The target was an HhH-GPD domain-containing protein, or possibly a single domain of one, and the binder was a nanobody.

Target sequence: MLHWFSVDHNDFTKMAAKYGPKLRSALLALPGVGEETADSLLVYVFDQPAFIADKYARNLFSFLGYRRIDTYAKLKRRIKLPANFDDRDAQEFHGLIDEFGKQCKTREQFQKSFLASFSLKNSD

Starting nanobody: QVQLQESGGGLVQAGGSLRLSCAVSGINKYFNYGYWYRQAPGKQRELVAIILIIGIELYADSAKGRFTISRDNTKNTVYLQMDNLKPEDTAVYYCNADYRGRGYWGQGTQVTVSS

The site on the target combined a hydrophobic helical surface (Phe61, Leu64, Phe93, Leu96), an acidic patch (Asp86, Asp89, Glu92) and a short strand (Phe118 to Leu120). Residues are numbered sequentially along each chain, without an antibody numbering scheme. All structures and binding effects were computed, and none was measured. Each mutant carried one nanobody substitution and was compared with the current lead, initially the starting design.

## L58I

L58I was predicted to shift binding favorably and became the current lead. In CDR2, Leu58 had rested against target Leu64 and Leu120, whereas isoleucine contacted Leu64 and Phe118. Nanobody Lys64 also gained a hydrogen bond to target Ser123, while nanobody Ile50 lost contact with Phe118. The β-branched shape may have fitted this hydrophobic patch better.

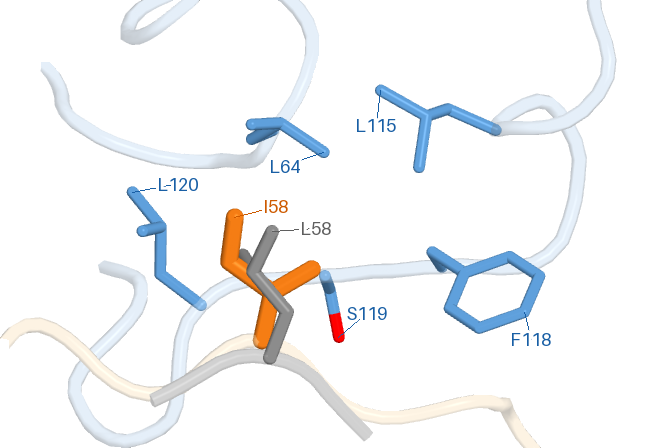
L58I beside target Leu64, Phe118 and Leu120, with the old side chain in gray, the new one in orange and target residues in blue. Dashes in these pictures mark polar contacts in a single prediction; some don't hold up in repeat predictions, and the text doesn't count them.

## I58V

I58V was expected to lower affinity and was not kept. Valine still touched target Phe118 but no longer reached Leu64. Because it is also β-branched but one carbon shorter, side-chain length appeared to matter as well as branching.

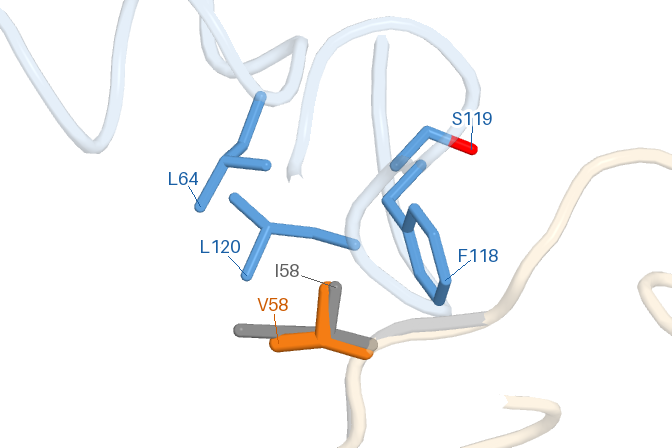
I58V with target Leu64, Phe118 and Leu120.

## Y59I

With Y59I, the binder was predicted to bind about as tightly, and the current lead was unchanged. Both residues at this CDR2 position formed a main-chain hydrogen bond with target Ser119 and lay against Lys121. Such backbone pairing does not require an aromatic ring, which probably explained the tolerance.

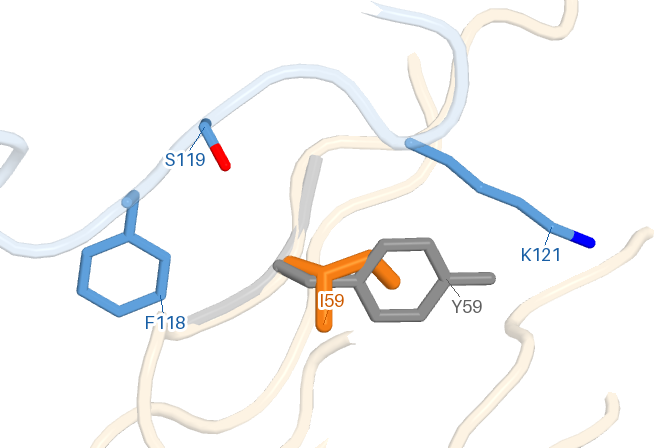
Y59I with target Phe118, Ser119 and Lys121.

## I53L

With I53L in place, the binder was predicted to underperform the current lead, so Ile53 stayed. This CDR2 residue had contacted target Phe85, Asp89 and Phe93, and leucine lost Phe93. The two side chains are isomers, suggesting that the position of the branch governed the fit.

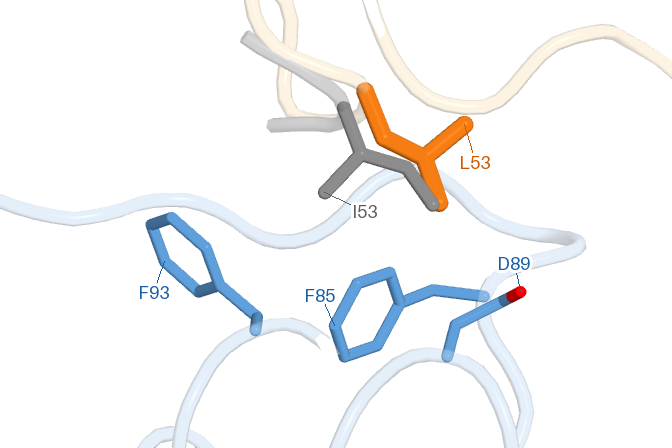
I53L with target Phe85, Asp89 and Phe93.

## Y33N

Y33N was predicted to be affinity-enhancing and was carried forward. In CDR1, Tyr33 had hydrogen-bonded to target Glu92 and lain against Glu92, Phe93 and Leu96. Asparagine retained only the Phe93 contact, and nanobody Ile54 lost contact with target Pro82. These losses did not explain the gain, although the bulky ring may have crowded the interface.

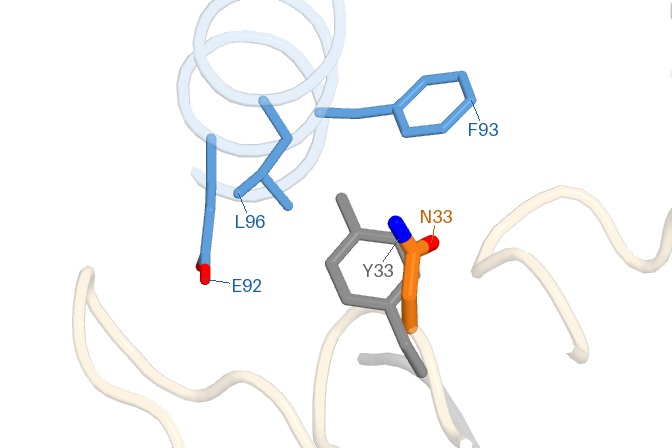
Y33N with target Glu92, Phe93 and Leu96.

## I58G

I58G was predicted to shift binding very unfavorably and was discarded. In the current lead, Ile58 nestled among target Leu64, Phe118 and Leu120, whereas glycine only grazed the target strand. Nanobody Leu52 and Ile56 also lost contact with target Phe61. Removing the side chain probably left a cavity and loosened CDR2.

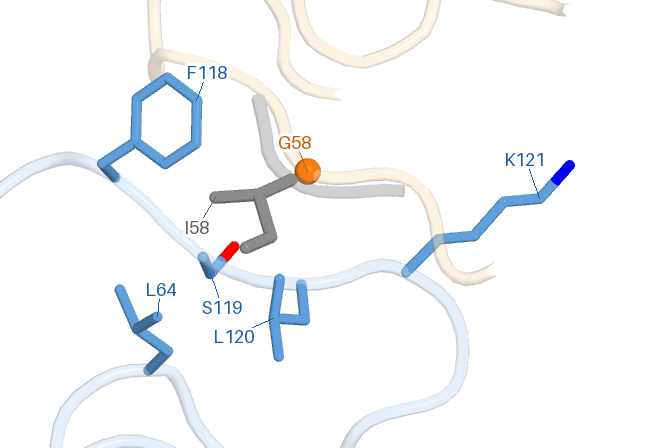
I58G with target Leu64, Phe118 and Leu120.

## Y99F

Y99F was expected to raise affinity and joined L58I and Y33N in the current lead. With or without its hydroxyl, this CDR3 residue made only marginal contact with target Glu92. The neighboring nanobody Arg100, however, gained salt bridges to target Asp86 and Glu92. The benefit was therefore probably indirect, through placement of the arginine.

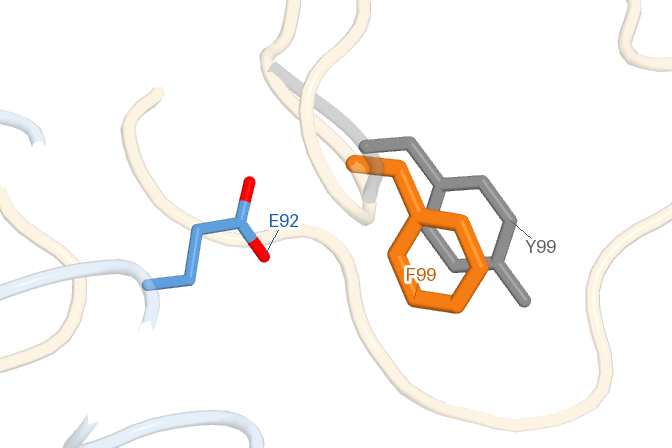
Y99F with target Glu92.

## I58W

With I58W, the binder was predicted to bind far less tightly, and the mutant was dropped. Tryptophan kept target Leu64 but exchanged Phe118 for Phe110, and the nanobody shifted on the target. Nanobody Glu57 lost its main-chain hydrogen bond to target Lys121, and framework Leu47 lost target Phe118. The indole seemed too large to fit without disturbing the strand pairing.

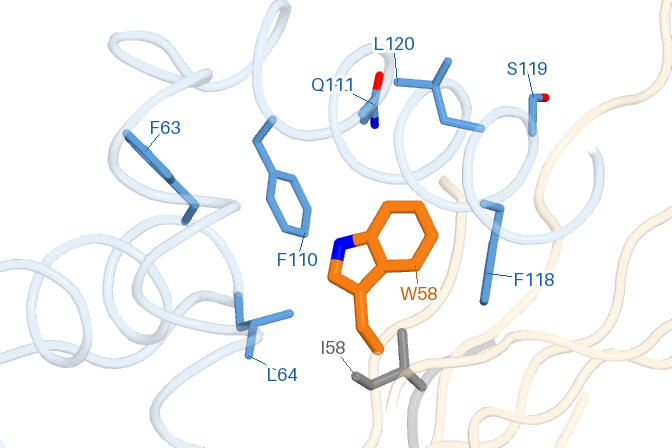
I58W with target Leu64, Phe110 and Phe118.

## R100K

With R100K in place, the binder was predicted to fall short of the current lead, so arginine was retained. From CDR3, Arg100 had formed salt bridges with target Asp86, Asp89 and Glu92, despite lying against the like-charged Arg88. Lysine made no stable contact. Positive charge alone thus seemed insufficient, perhaps because the longer, broader guanidinium-bearing side chain could span the carboxylates.

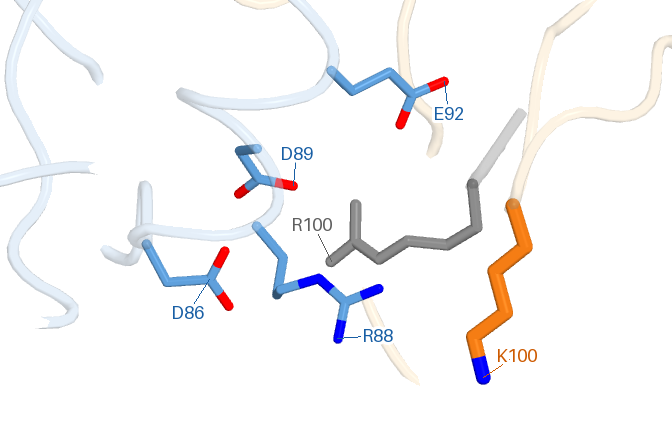
R100K with target Asp86, Arg88, Asp89 and Glu92.

## I58Q

I58Q was predicted to be strongly affinity-lowering and was not adopted. The complex could not be modeled reliably, so no new contacts could be assigned. A polar amide was probably a poor replacement for isoleucine against target Leu64 and Phe118, which offer no side-chain hydrogen-bonding partners.

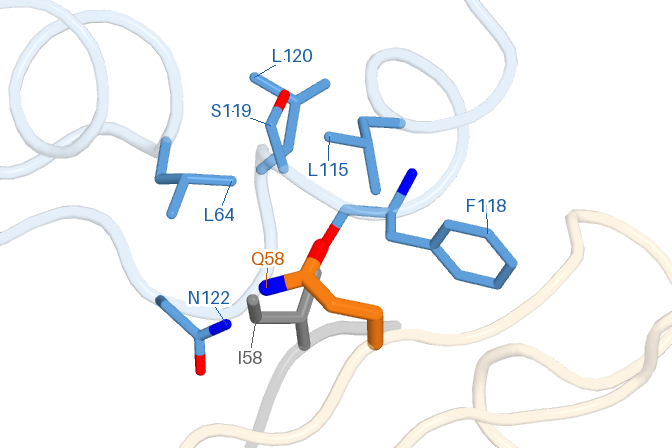
I58Q with target Leu64, Phe118 and Leu120.

## F99L

F99L was predicted to shift binding unfavorably, and Phe99 stayed. Leucine, like phenylalanine, only brushed target Glu92, but nanobody Arg100 lost its salt bridges to target Asp86 and Asp89 and its contact with Arg88. Together with Y99F, this suggested that phenylalanine supported the arginine better than either leucine or tyrosine.

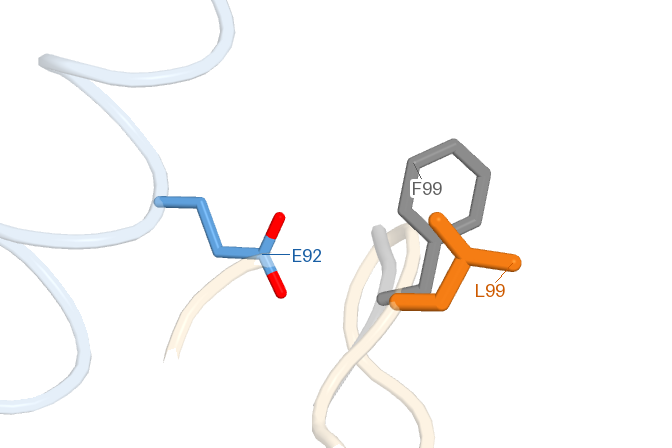
F99L with target Glu92.

## I50R

I50R was expected to lower affinity sharply and was rejected. Ile50, in CDR2, had made only slight contact with target Leu115, and the mutant yielded no reliable binding arrangement. A long, charged side chain may have been hard to accommodate beside this hydrophobic surface, even though the isoleucine had contributed little direct contact.

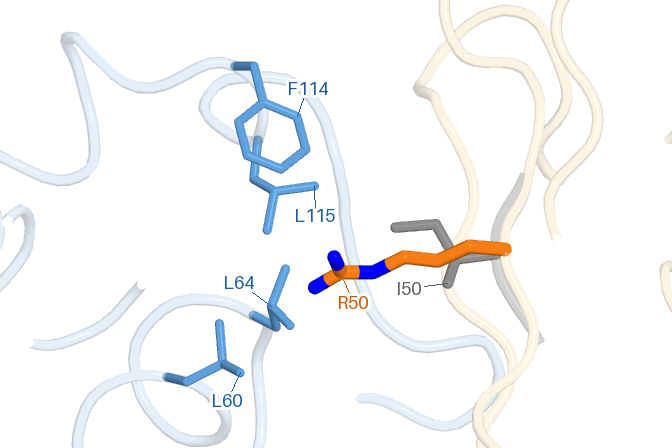
I50R, laid onto the earlier design's pose, with target Leu60, Leu64, Phe114 and Leu115.

## D98Q

With D98Q, the binder was predicted to bind just about as tightly, and the current lead stood. Aspartate and glutamine at this CDR3 position both rested against target Leu96. The negative charge, which had formed no salt bridge with the target, appeared dispensable.

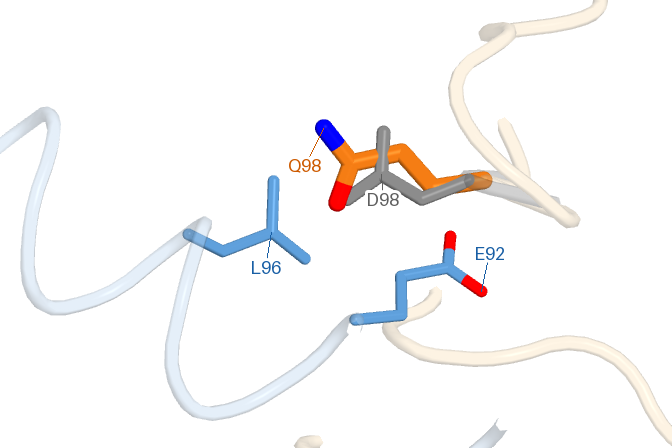
D98Q with target Glu92 and Leu96.

## I56L

With I56L in place, the binder was predicted to match the current lead and did not replace it. Leucine preserved this CDR2 residue's contacts with target Phe61 and Tyr66 and added one with Leu120. Either aliphatic shape seemed to suit these aromatic rings, and the extra contact brought no evident benefit.

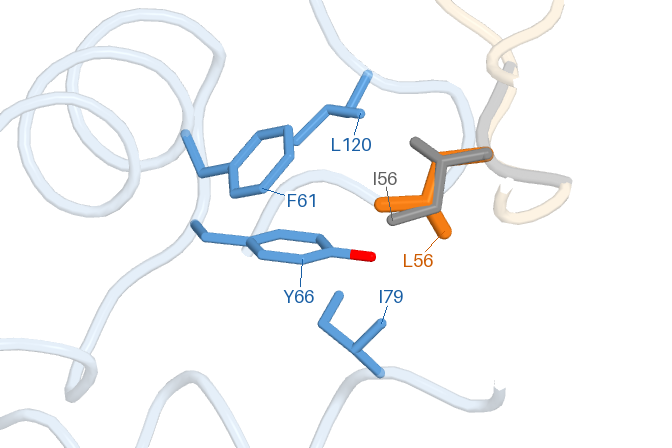
I56L with target Phe61, Tyr66 and Leu120.

## Y59F

Y59F was predicted to be affinity-preserving and was not carried forward. The main-chain hydrogen bond to target Ser119 and the contact with Lys121 both persisted. As with Y59I, the result suggested that the backbone mattered more here than the tyrosine side chain.

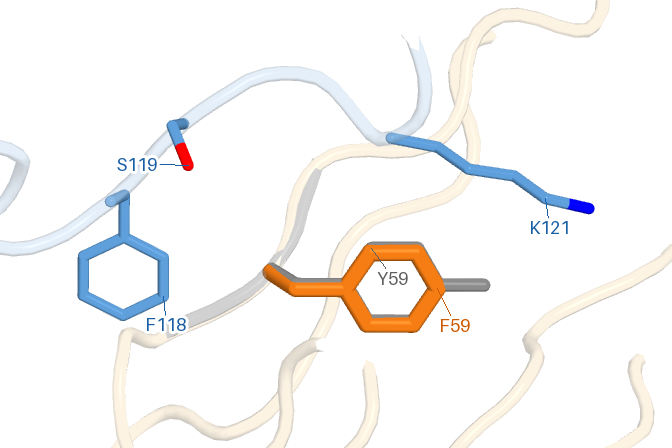
Y59F with target Phe118, Ser119 and Lys121.

## I53F

I53F was predicted to shift binding very unfavorably and was set aside. Like leucine, phenylalanine kept target Phe85 and Asp89 but lost Phe93. In CDR1, Tyr30 also lost its hydrogen bond to the target Ala83 backbone, and Asn33 lost target Phe93. The larger ring may have displaced that loop in addition to fitting poorly itself.

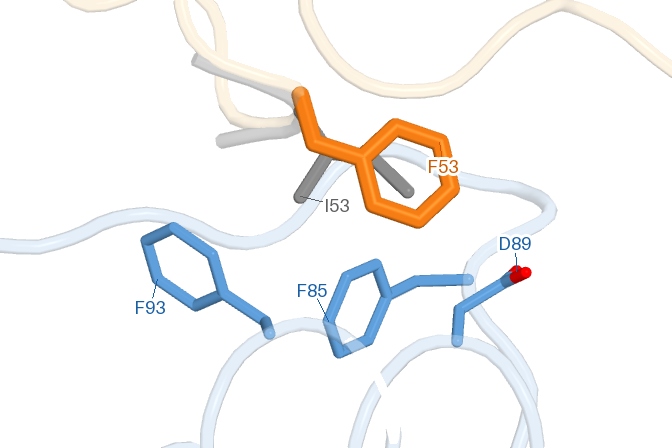
I53F with target Phe85, Asp89 and Phe93.

## N32W

N32W was expected to lower affinity and was not kept. In CDR1, Asn32 had hydrogen-bonded to the target Asp89 backbone and touched Glu92, whereas tryptophan made no lasting contact. Nanobody Phe31 gained contacts with target Pro82, Asn84 and Phe85, but nanobody Lys29 and Tyr30 lost hydrogen bonds to the backbones of target Asn84 and Ala83, respectively. The loop appeared to have rearranged at the expense of its polar anchors.

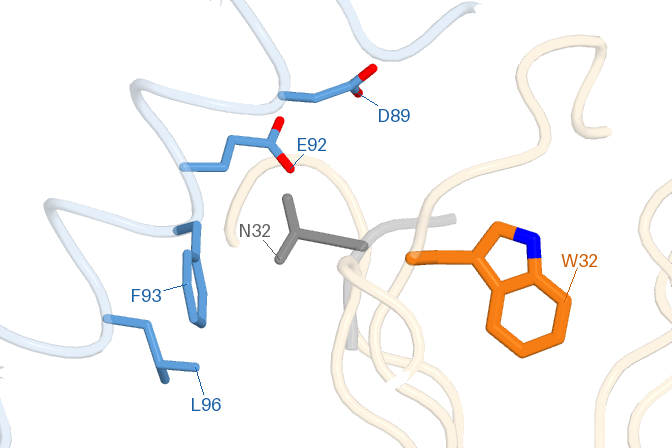
N32W with target Asp89, Glu92, Phe93 and Leu96.

## L52I

With L52I, the binder was predicted to bind far less tightly, so Leu52 remained. Both residues at this CDR2 position contacted target Phe61 and Phe93, but nanobody Asn32 and Asn33 lost contact with target Glu92 and Phe93, respectively. β-Branching may have disturbed the adjacent CDR1, although the contacts did not fully explain so large an effect.

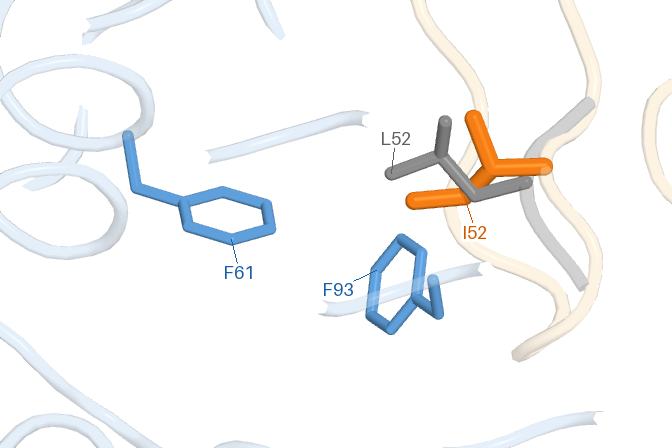
L52I with target Phe61 and Phe93.

## Design and interface preferences

The best design combined L58I, Y33N and Y99F. It was predicted to bind far better than the starting nanobody, and its interface was modeled with confidence.

Final nanobody: QVQLQESGGGLVQAGGSLRLSCAVSGINKYFNNGYWYRQAPGKQRELVAIILIIGIEIYADSAKGRFTISRDNTKNTVYLQMDNLKPEDTAVYYCNADFRGRGYWGQGTQVTVSS

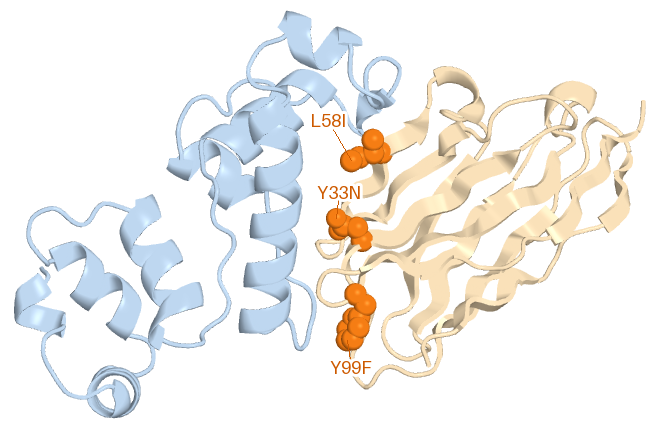
The final complex, with the target in pale blue, the binder in pale orange and side chains that differ from the start as orange spheres.

The predictions favored a closely fitted aliphatic CDR2, with Leu52 against target Phe61 and Phe93, Ile53 against target Phe85 and Phe93, and Ile58 against target Leu64 and Phe118. Even isomers were not interchangeable at these nanobody positions, whereas position 56 accepted either isoleucine or leucine. Nanobody residues 57, 59 and 61 paired through their backbones with target Lys121, Ser119 and Ser117, and position 59 tolerated other hydrophobic side chains.

At the target's acidic patch, the predictions favored nanobody Arg100, supported by Phe99 and accompanied by salt bridges from Lys29. In CDR1, they favored the small, polar Asn32 and Asn33, with Lys29 and Tyr30 bonded to the target backbone around Asn84. They disfavored shortened, bulky or polar side chains at nanobody position 58, large rings at 32 and 53, β-branching at 52, arginine at 50, leucine at 99 and lysine at 100.